Mutations at an antibody interface with a Dabb family protein

The target was a Dabb family protein from Oceanospirillaceae, and the sequence used may represent one domain of it. The binder was an antibody Fv, made of heavy-chain and light-chain variable domains. Numbering runs sequentially along each chain rather than following an antibody scheme.

Target: MLQHYITLKFKEGTPEAHRDEFCRRMLALQESIDEVKEIQIGRDIVNEARSWHLLIKLVVADIDSLKRYQAHPEHQALIAFNGPYVDVIGVVDFNNFI

Starting antibody: VH: QVQLKESGPGLVAPSQSLSITCTVSGFSLTSSHDHWVRQPPGKGLEWLGVIFSDGTKLYNSALMSRVSISKDNSKSQVFLKMKSLQTDDTAMYYCARRDVGEDGTNNGLQYWGQGTSVTVSS VL: QAVVTQESALTTSPGETVTLTCRSSTGAVKDPHNPNWVQEKPDHLFTGLIGGTSNRVPGVPARFSGSLIGDKAALTITGAQTEDEAIYFCALLFGADWVFGGGTKLTVL

Backbone model:
């Protein structure tokens, strides 16, 4: 299975209500996008200068499934909803942990 | 064969908390998304939330300050907790299962429990 | 607050084709709303029929089909049978909230 890990920082001043709703809509993709096998979201609790705000784990079958997921209308709608509030995104894609 | 059975308190006083257990047989809770739905007397269905196969949770936005869902995979039990009950929380309460099929096909809420009646009254 | 609207009641006869509809207050119903159909028979017997717009739950008779028709989700029963007399609920996913319709009582005479 393909592991799609996302790190995300919100822009300064992003309301907590927006961050919460993003997490809710991200988790709901498990109900709307067949390619999504698993989603887990961690919120950072250490808050250091180098800390991100969220870590998102998404599992799909393979690279072709990832491409269909990324093109999916619900994923595009989520990106449009969240995009104005995103400072930085990091991504790592891999099959197996070392 | 898959079976779900809800067990709850029947009668709860206003402002108190509700705990309902859904006991599941015939499948693993690691292979399903498990939903809670209620039906007030003479009314339609209201979705309360879901616990996903991996244990992450999603709640109805109108109720999420009062609702908590958890599960115990080893006991095949899904739990609903609600706090600060009022008389309009009187309903039949159901657990329902969405199968996380081997092919990932979205087949809907295939199996439902029989429901448990909860009355909120002084 | 999205509202999901269904016909309150429909009447059909054995062997006829009947279509139940599911409308959203927010606009056209599309596949990402994940239209689900659930049947309720007497004594609170709920059974899922359709998920993901058109995916029939295993064991559901082939006469039940789901689709999008115009701006609505639809459940079509092709060749209705007397045992299909029931209440039919649809549910739609709006972002992160599932919303059920009020249900359609189908009478088969």
């Amino acid at each position: 299975m393909l592991q799609h890990y996302i790190t995300l920082k919100f822009k300064e001043g992003t309301p907590e209500a927006h961050r919460d709703e993003f997490c809710r809509r991200m988790l709901a993709l498990q109900e709307s996008i067949d390619e999504v096998k698993e989603i887990q979201i961690g919120r950072d609790i250490v808050n250091e200068a180098r800390s991100w705000h969220l870590l998102i784990k998404l599992v799909v079958a393979d690279i072709d499934s990832l491409k269909r997921y990324q093109a999916h209308p619900e994923h595009q709608a989520l990106i449009a909803f969240n995009g104005p509030y995103v400072d930085v995104i990091g991504v790592v894609d891999f099959n197996n942990f070392i | 064969q898959v079976q779900l059975k809800e067990s709850g308190p029947g009668l709860v006083a206003p402002s108190q908390s509700l705990s309902i257990t859904c006991t599941v047989s015939g499948f693993s809770l690691t292979s399903s998304h498990d939903h809670w739905v209620r039906q007030p007397p003479g009314k339609g269905l209201e979705w309360l939330g879901v616990i996903f196969s991996d244990g992450t949770k999603l709640y109805n936005s109108a109720l999420m300050s009062r609702v908590s869902i958890s599960k115990d995979n080893s006991k095949s039990q899904v739990f609903l907790k609600m706090k600060s009950l009022q008389t309009d929380d009187t309903a039949m309460y159901y657990c329902a299962r969405r199968d996380v099929g081997e092919d990932g096909t979205n087949n809907g809420l295939q199996y439902w429990g029989q429901g448990t009646s909860v009355t909120v009254s002084s | 607050q999205a509202v999901v609207t269904q016909e309150s009641a429909l009447t059909t006869s054995p062997g006829e084709t009947v279509t139940l509809t599911c409308r959203s207050s927010t606009g056209a119903v599309k596949d990402p709303h994940n239209p689900n159909w659930v049947q309720e028979k007497p004594d609170h017997l709920f059974t899922g029929l359709i998920g993901g717009t058109s995916n029939r739950v295993p064991g559901v008779p082939a006469r039940f089909s789901g689709s999008l028709i115009g701006d609505k989700a639809a459940l079509t029963i092709t060749g209705a049978q007397t045992e299909d007399e029931a209440i039919y609920f649809c549910a739609l996913l709006f972002g992160a909230d599932w919303v059920f319709g009020g249900g359609t009582k189908l009478t088969v005479l």

The site on the target comprised a helical stretch (Arg24, Arg25, Leu27, Ala28, Gln30, Glu31 and Ser32), the loop residue Asp34, a strand from Lys37 to Gln40, and Glu74 in another helix. All structures and outcomes described here were computed, not measured. Each variant was made from, and compared with, the incumbent, the best design up to that point.

1. The first variant carried tyrosine in place of heavy-chain Arg98, in CDR-H3, and arginine in place of light-chain Asn34, in CDR-L1. Arg98 had formed a salt bridge with target Glu31, and Asn34 had hydrogen-bonded to that glutamate's backbone. The pair was predicted to be very damaging. No reliable pose emerged. Removing the charge partner of Glu31 and crowding its backbone were both plausible causes, but could not be separated.

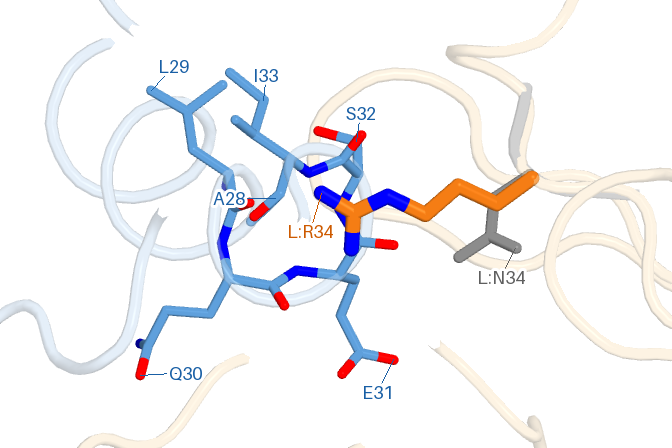
Arginine in place of light-chain Asn34, laid onto the earlier pose near target Ala28 to Ile33, with the old side chain gray, the new one orange and target residues blue. Only one of the repeated predictions is pictured each time, with dashes for its possible hydrogen bonds; the text counts only contacts that most of the models share.

2. Phenylalanine was put in place of heavy-chain Thr56, a CDR-H2 residue that rested against target Gln40. This variant was predicted to bind far worse. The complex could not be modelled with confidence, so no new contacts could be read; the ring may have been too bulky to sit beside the target's strand.

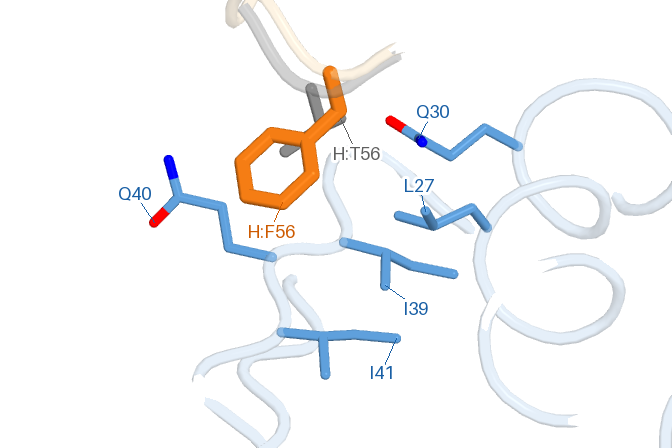
Phenylalanine in place of heavy-chain Thr56, with target Leu27, Gln30 and Ile39 to Ile41.

3. Glycine in place of light-chain Pro32 removed a CDR-L1 ring that had lain against target Glu74. The mutation was predicted to be harmless, though no improvement. Glycine only grazed Glu74, which suggested that this contact contributed little. The starting design remained the incumbent.

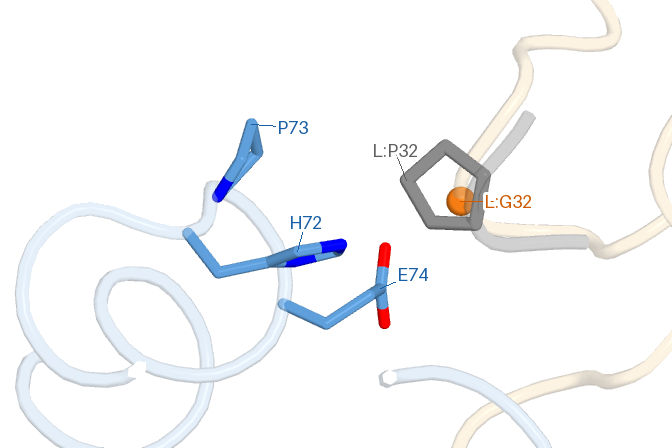
Glycine in place of light-chain Pro32, with target His72, Pro73 and Glu74.

4. Heavy-chain His33, in CDR-H1, made only glancing contact with target Gln30 and Glu31. With glutamine in its place, the antibody was predicted to bind much worse. No dependable pose was found. The histidine's slight contacts did not explain so large an effect, although its ring may have supported neighbouring side chains.

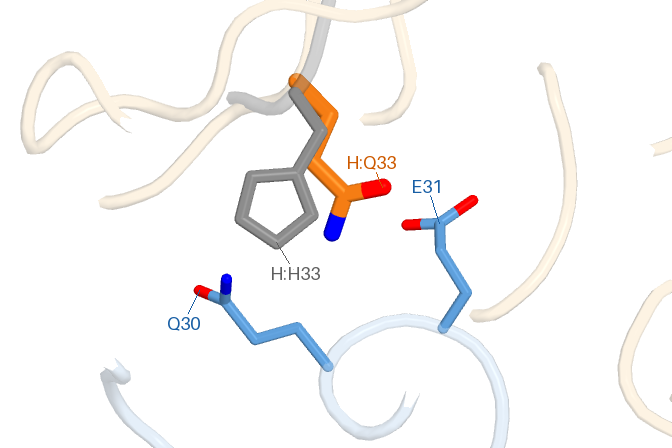
Glutamine in place of heavy-chain His33, laid onto the earlier pose beside target Gln30 and Glu31.

5. Asparagine went in place of heavy-chain Asp54, in CDR-H2, where the aspartate had pressed against target Glu38 and brought like charges close together. The mutation was predicted to be advantageous, and the variant became the incumbent. Asn54 kept the contact with Glu38 and added hydrogen bonds to target Gln30 and the backbone of Ile39. The likely reason was that an amide of nearly the same shape removed the repulsion and could donate hydrogen bonds as well as accept them.

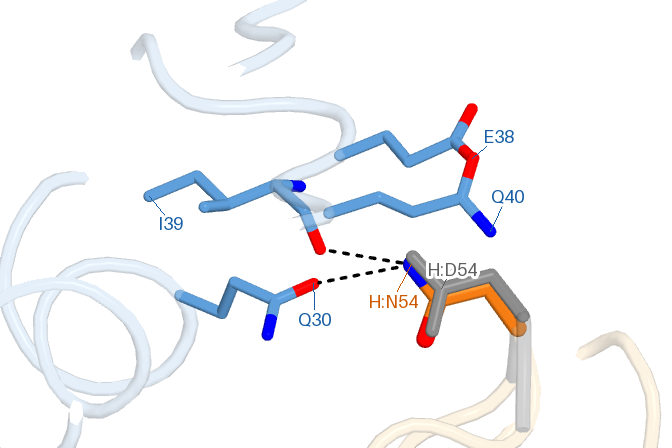
Asparagine in place of heavy-chain Asp54, with target Gln30, Glu38, Ile39 and Gln40.

6. Valine in place of heavy-chain Leu58, in CDR-H2, was combined with glycine in place of light-chain Pro32. The leucine had touched target Arg24 and Ala28, and the proline Pro73 and Glu74. This variant was predicted to bind better, and both mutations were carried forward. Val58 lay against target Leu27, while Gly32 only brushed Ser32 and Glu74. Heavy-chain His33 settled against Glu31, but light-chain Ala96 lost its backbone hydrogen bond to Arg24, and light-chain Trp98 its packing on Glu31. Since glycine alone had made no difference earlier, a better fit of valine against the nonpolar Leu27 was a possible explanation, but valine was never tested alone.

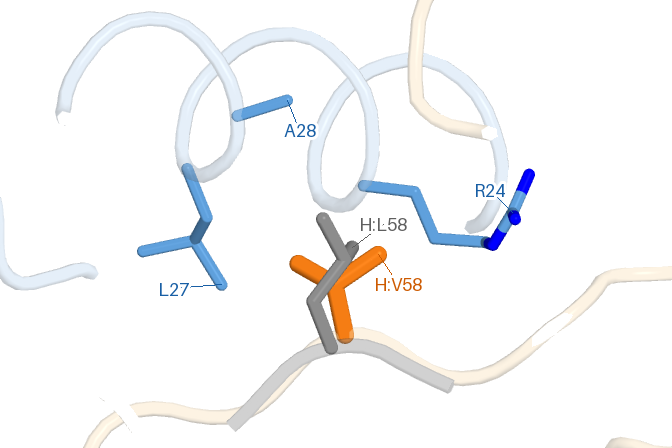
Valine in place of heavy-chain Leu58, with target Arg24, Leu27 and Ala28.

7. Lysine in place of heavy-chain Val50, in CDR-H2, came with histidine in place of light-chain Asn34. The valine had scarcely reached target Glu31, whose backbone the asparagine bonded. Together they were predicted to be harmful. Lys50 packed against Glu31 and formed a salt bridge with it, while His34 gave up the backbone bond and leaned on target Ser32. The new ion pair may not have repaid the cost of burying a lysine near heavy-chain Arg98, though this variant alone could not assign the loss.

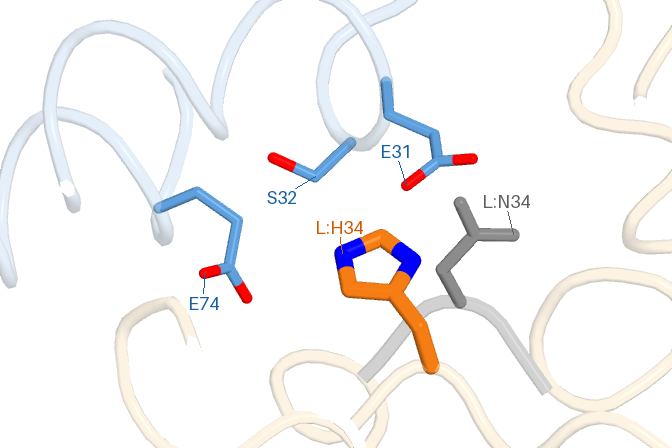
Histidine in place of light-chain Asn34, with target Glu31, Ser32 and Glu74.

8. Phenylalanine in place of heavy-chain Thr56 was paired with histidine in place of heavy-chain Asn106, in CDR-H3. In this incumbent the threonine touched target Leu27 and Gln40 and hydrogen-bonded to Gln30, while Asn106 bonded to the backbone of Glu31. The variant was predicted to bind worse. His106 kept that bond, lay along Glu31 to Asp34 and bonded to Asp34. Phe56 extended its packing to Ile41, but neither it nor heavy-chain Asn54 now bonded to Gln30. Given variant 2, the ring was the likelier culprit, perhaps by displacing CDR-H2.

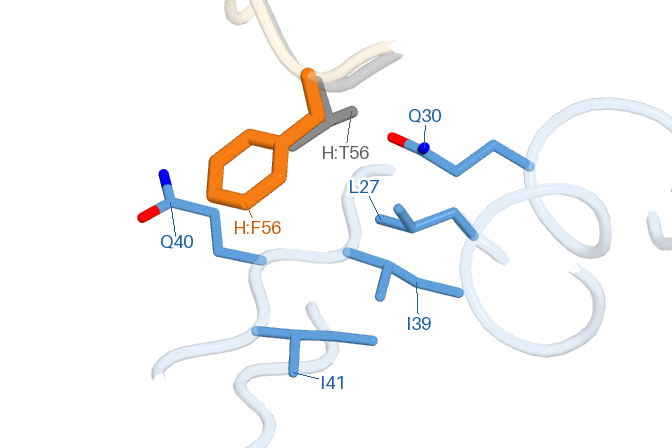
Phenylalanine in place of heavy-chain Thr56, with target Leu27, Gln30 and Ile39 to Ile41.

9. Serine in place of heavy-chain Thr56 accompanied threonine in place of light-chain Asn34. The old residues had engaged target Leu27, Gln30 and Gln40, and the Glu31 backbone, respectively. The combination was predicted to be tolerated, without displacing the incumbent. Ser56 retained the Leu27 contact and the Gln30 hydrogen bond, whereas Thr34 hardly reached Glu31 or Ser32. Light-chain Trp98 regained its packing on Glu31 as heavy-chain His33 and Arg98 lost theirs. A small hydroxyl-bearing side chain apparently sufficed at position 56.

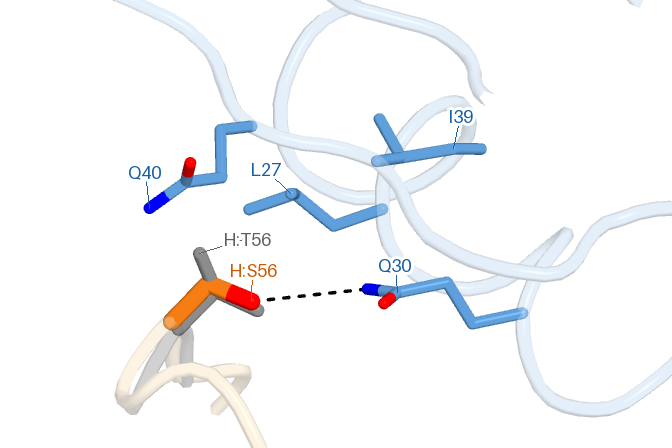
Serine in place of heavy-chain Thr56, with target Leu27, Gln30, Ile39 and Gln40.

10. Isoleucine was tried in place of heavy-chain Val58, which sat against target Leu27. Predicted binding was about the same, and valine stayed. Ile58 touched Arg24 and Ala28 as well as Leu27, with no evident benefit. Valine and isoleucine both branch at the beta carbon and both reached Leu27, which may have mattered more than their length.

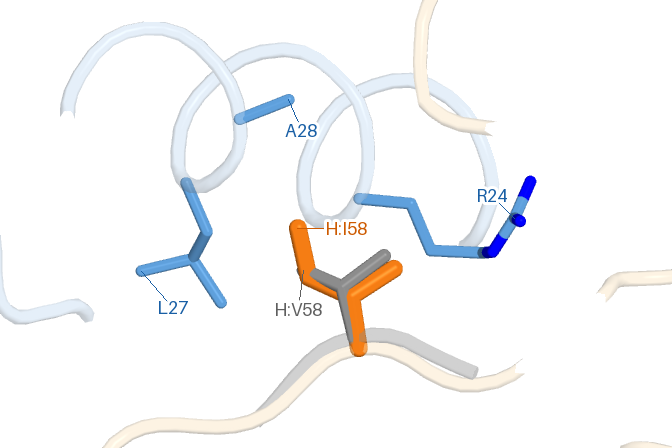
Isoleucine in place of heavy-chain Val58, with target Arg24, Leu27 and Ala28.

11. Heavy-chain Asn107, in CDR-H3, had no consistent contact with the target. Arginine in its place was predicted to be harmless but brought no gain. It too found no steady partner, so its charge was probably too remote from the site's acidic residues to matter.

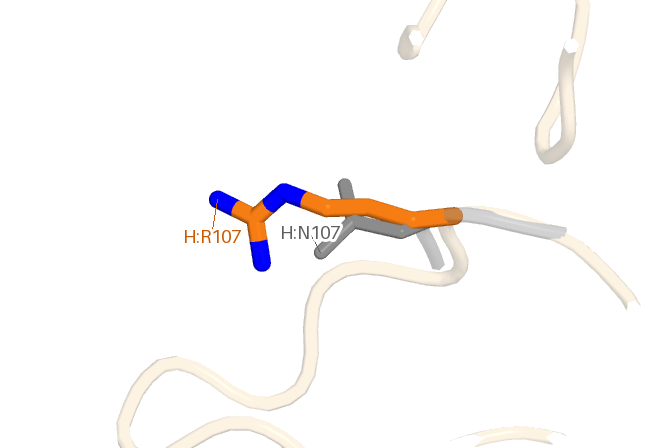
Arginine in place of heavy-chain Asn107, with no target residue near enough to be drawn.

12. Valine in place of heavy-chain Asp34 removed a charge from CDR-H1, at a position that did not regularly touch the target. The variant was predicted to bind about as well as the incumbent and was not retained. Valine also stayed clear of the target. In contrast to heavy-chain Asp54, this aspartate presumably had no close repulsion to relieve.

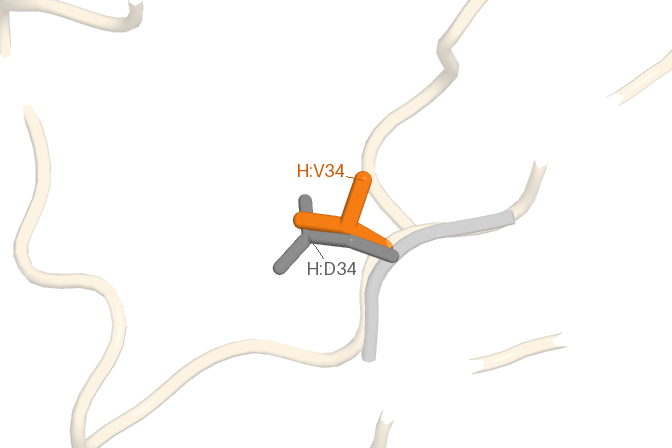
Valine in place of heavy-chain Asp34, with no target residue within drawing range.

13. Lysine in place of heavy-chain Asn106 replaced an amide that bonded to the backbone of target Glu31. The mutation was predicted to be tolerated, and the incumbent stood. Lys106 lay against target Glu31 and Asp34 and bonded instead to the backbones of Ile33, Asp34 and Val36; light-chain Trp98 also packed on Glu31 again. The richer contacts may merely have offset the lost bond and the cost of immobilizing a flexible, charged side chain.

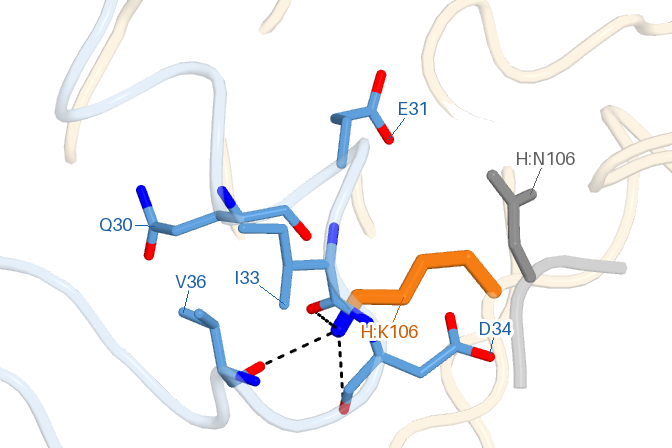
Lysine in place of heavy-chain Asn106, with target Gln30, Glu31, Ile33, Asp34 and Val36.

14. Glutamine was again put in place of heavy-chain His33, which now packed against target Glu31. It was predicted to be severely damaging. Gln33 bonded to the backbone of target Gln30, and light-chain Trp98 gained packing on Glu31, but heavy-chain Arg98 lost its salt bridge to Glu31 and heavy-chain Phe52 its contact with Leu27. Taken with variant 4, this suggested that the histidine held its neighbours in position.

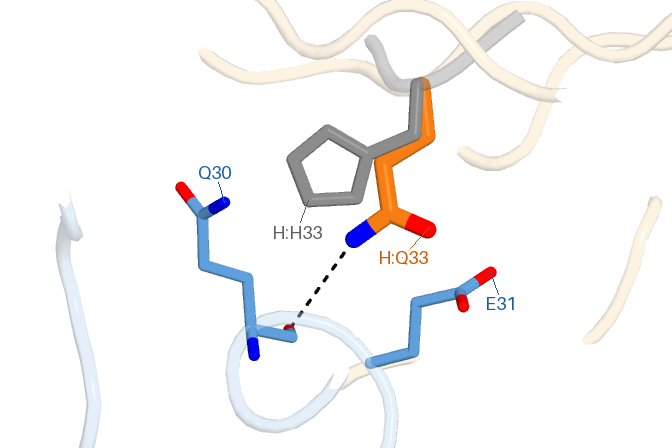
Glutamine in place of heavy-chain His33, with target Gln30 and Glu31.

15. Histidine alone went in place of light-chain Asn34, a hydrogen-bond partner of the target's Glu31 backbone. This variant was predicted to bind neither better nor worse and was set aside. His34 rested on target Ser32, and the backbone bond seemed dispensable, as in variant 9. The result pointed to heavy-chain Lys50 as the source of the loss in variant 7, despite its salt bridge.

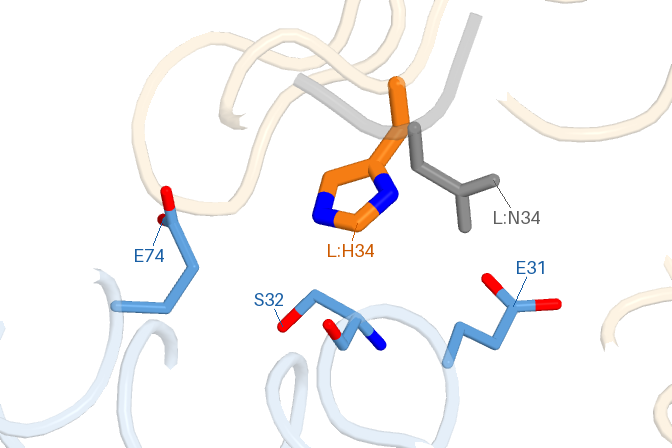
Histidine in place of light-chain Asn34, with target Glu31, Ser32 and Glu74.

16. Arginine was introduced in place of heavy-chain Tyr59, a CDR-H2 residue whose backbone hydrogen-bonded to target Arg24. The exchange was predicted to be harmless, leaving the incumbent unchanged. Arg59 made the same bond, probably because a main-chain interaction depends little on the side chain attached.

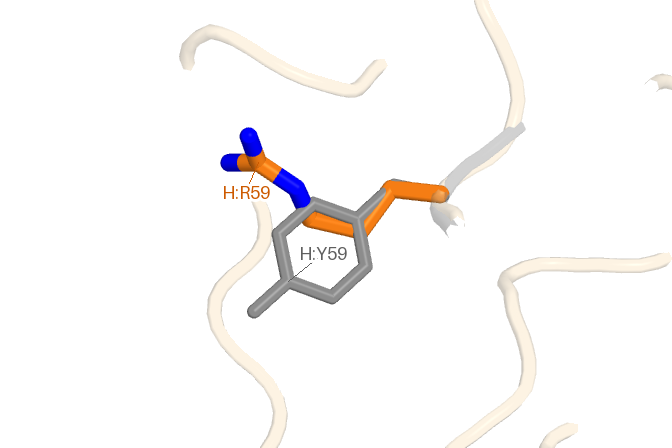
Arginine in place of heavy-chain Tyr59, with no target residue close enough to appear.

17. Lysine in place of heavy-chain His35, in CDR-H1, was combined with tryptophan in place of light-chain Ala96, in CDR-L3. The histidine had hydrogen-bonded to target Glu31, and the alanine had touched Arg24 and Arg25. The variant was predicted to bind far worse. Lys35 formed a salt bridge with Glu31, and Trp96 lay against the same arginines. In the heavy chain, Asn54 gained contact with target Gln40, Val58 with Ala28, and Ser61 a hydrogen bond to Arg24. However, His33 lost its packing on Glu31, Phe52 its packing on Leu27, and Tyr59 its bond to Arg24. The interface seemed to have shifted, whether through the added charge, the added bulk or both.

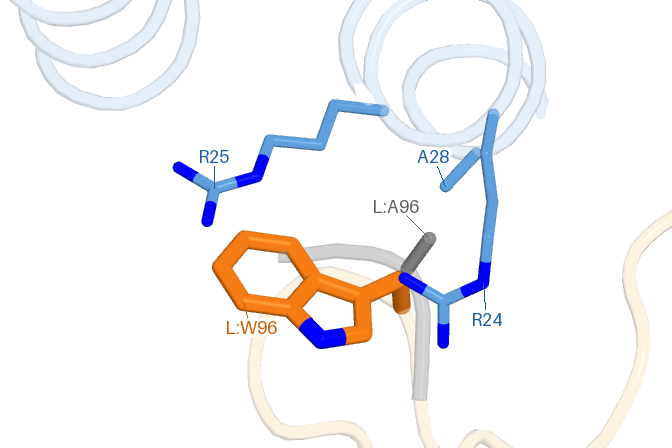
Tryptophan in place of light-chain Ala96, with target Arg24, Arg25 and Ala28.

The best design overall was variant 6, with heavy-chain Asn54 and Val58 and light-chain Gly32. It was predicted to bind far better than the starting antibody, and its interface was modelled with confidence.

Final antibody: VH: QVQLKESGPGLVAPSQSLSITCTVSGFSLTSSHDHWVRQPPGKGLEWLGVIFSNGTKVYNSALMSRVSISKDNSKSQVFLKMKSLQTDDTAMYYCARRDVGEDGTNNGLQYWGQGTSVTVSS VL: QAVVTQESALTTSPGETVTLTCRSSTGAVKDGHNPNWVQEKPDHLFTGLIGGTSNRVPGVPARFSGSLIGDKAALTITGAQTEDEAIYFCALLFGADWVFGGGTKLTVL

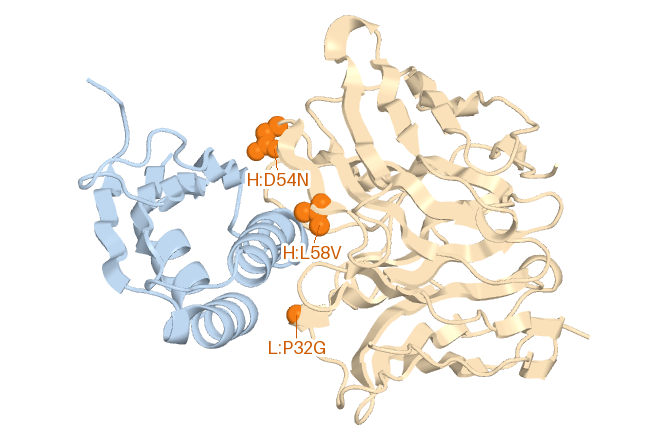
The final complex, with the target pale blue, the antibody pale orange and the side chains that differ from the start shown as orange spheres.

The predictions favored a binder organized around target Glu31. Heavy-chain Arg98 supplied its counter-charge, heavy-chain His35 and light-chain Trp98 supplied hydrogen bonds, and heavy-chain His33 and Phe52 packed against it. Its backbone partners were more negotiable: light-chain position 34 tolerated histidine or threonine, and heavy-chain position 106 tolerated lysine.

Along target Leu27, Gln30 and the strand, the favored heavy-chain residues were a neutral amide at 54, a small hydroxyl-bearing residue at 56 and a beta-branched hydrophobic residue at 58. Target Arg24 was held by a salt bridge from light-chain Asp97 and by the backbone of heavy-chain residue 59.

The predictions disfavored an acid facing target Glu38, an aromatic ring at heavy-chain position 56 and glutamine in place of heavy-chain His33. Variants that put lysine at heavy-chain position 35 or 50, or removed heavy-chain Arg98, also fared poorly, although each carried a second mutation. Preserving the arrangement around Glu31 and Gln30 appeared to matter more than adding contacts.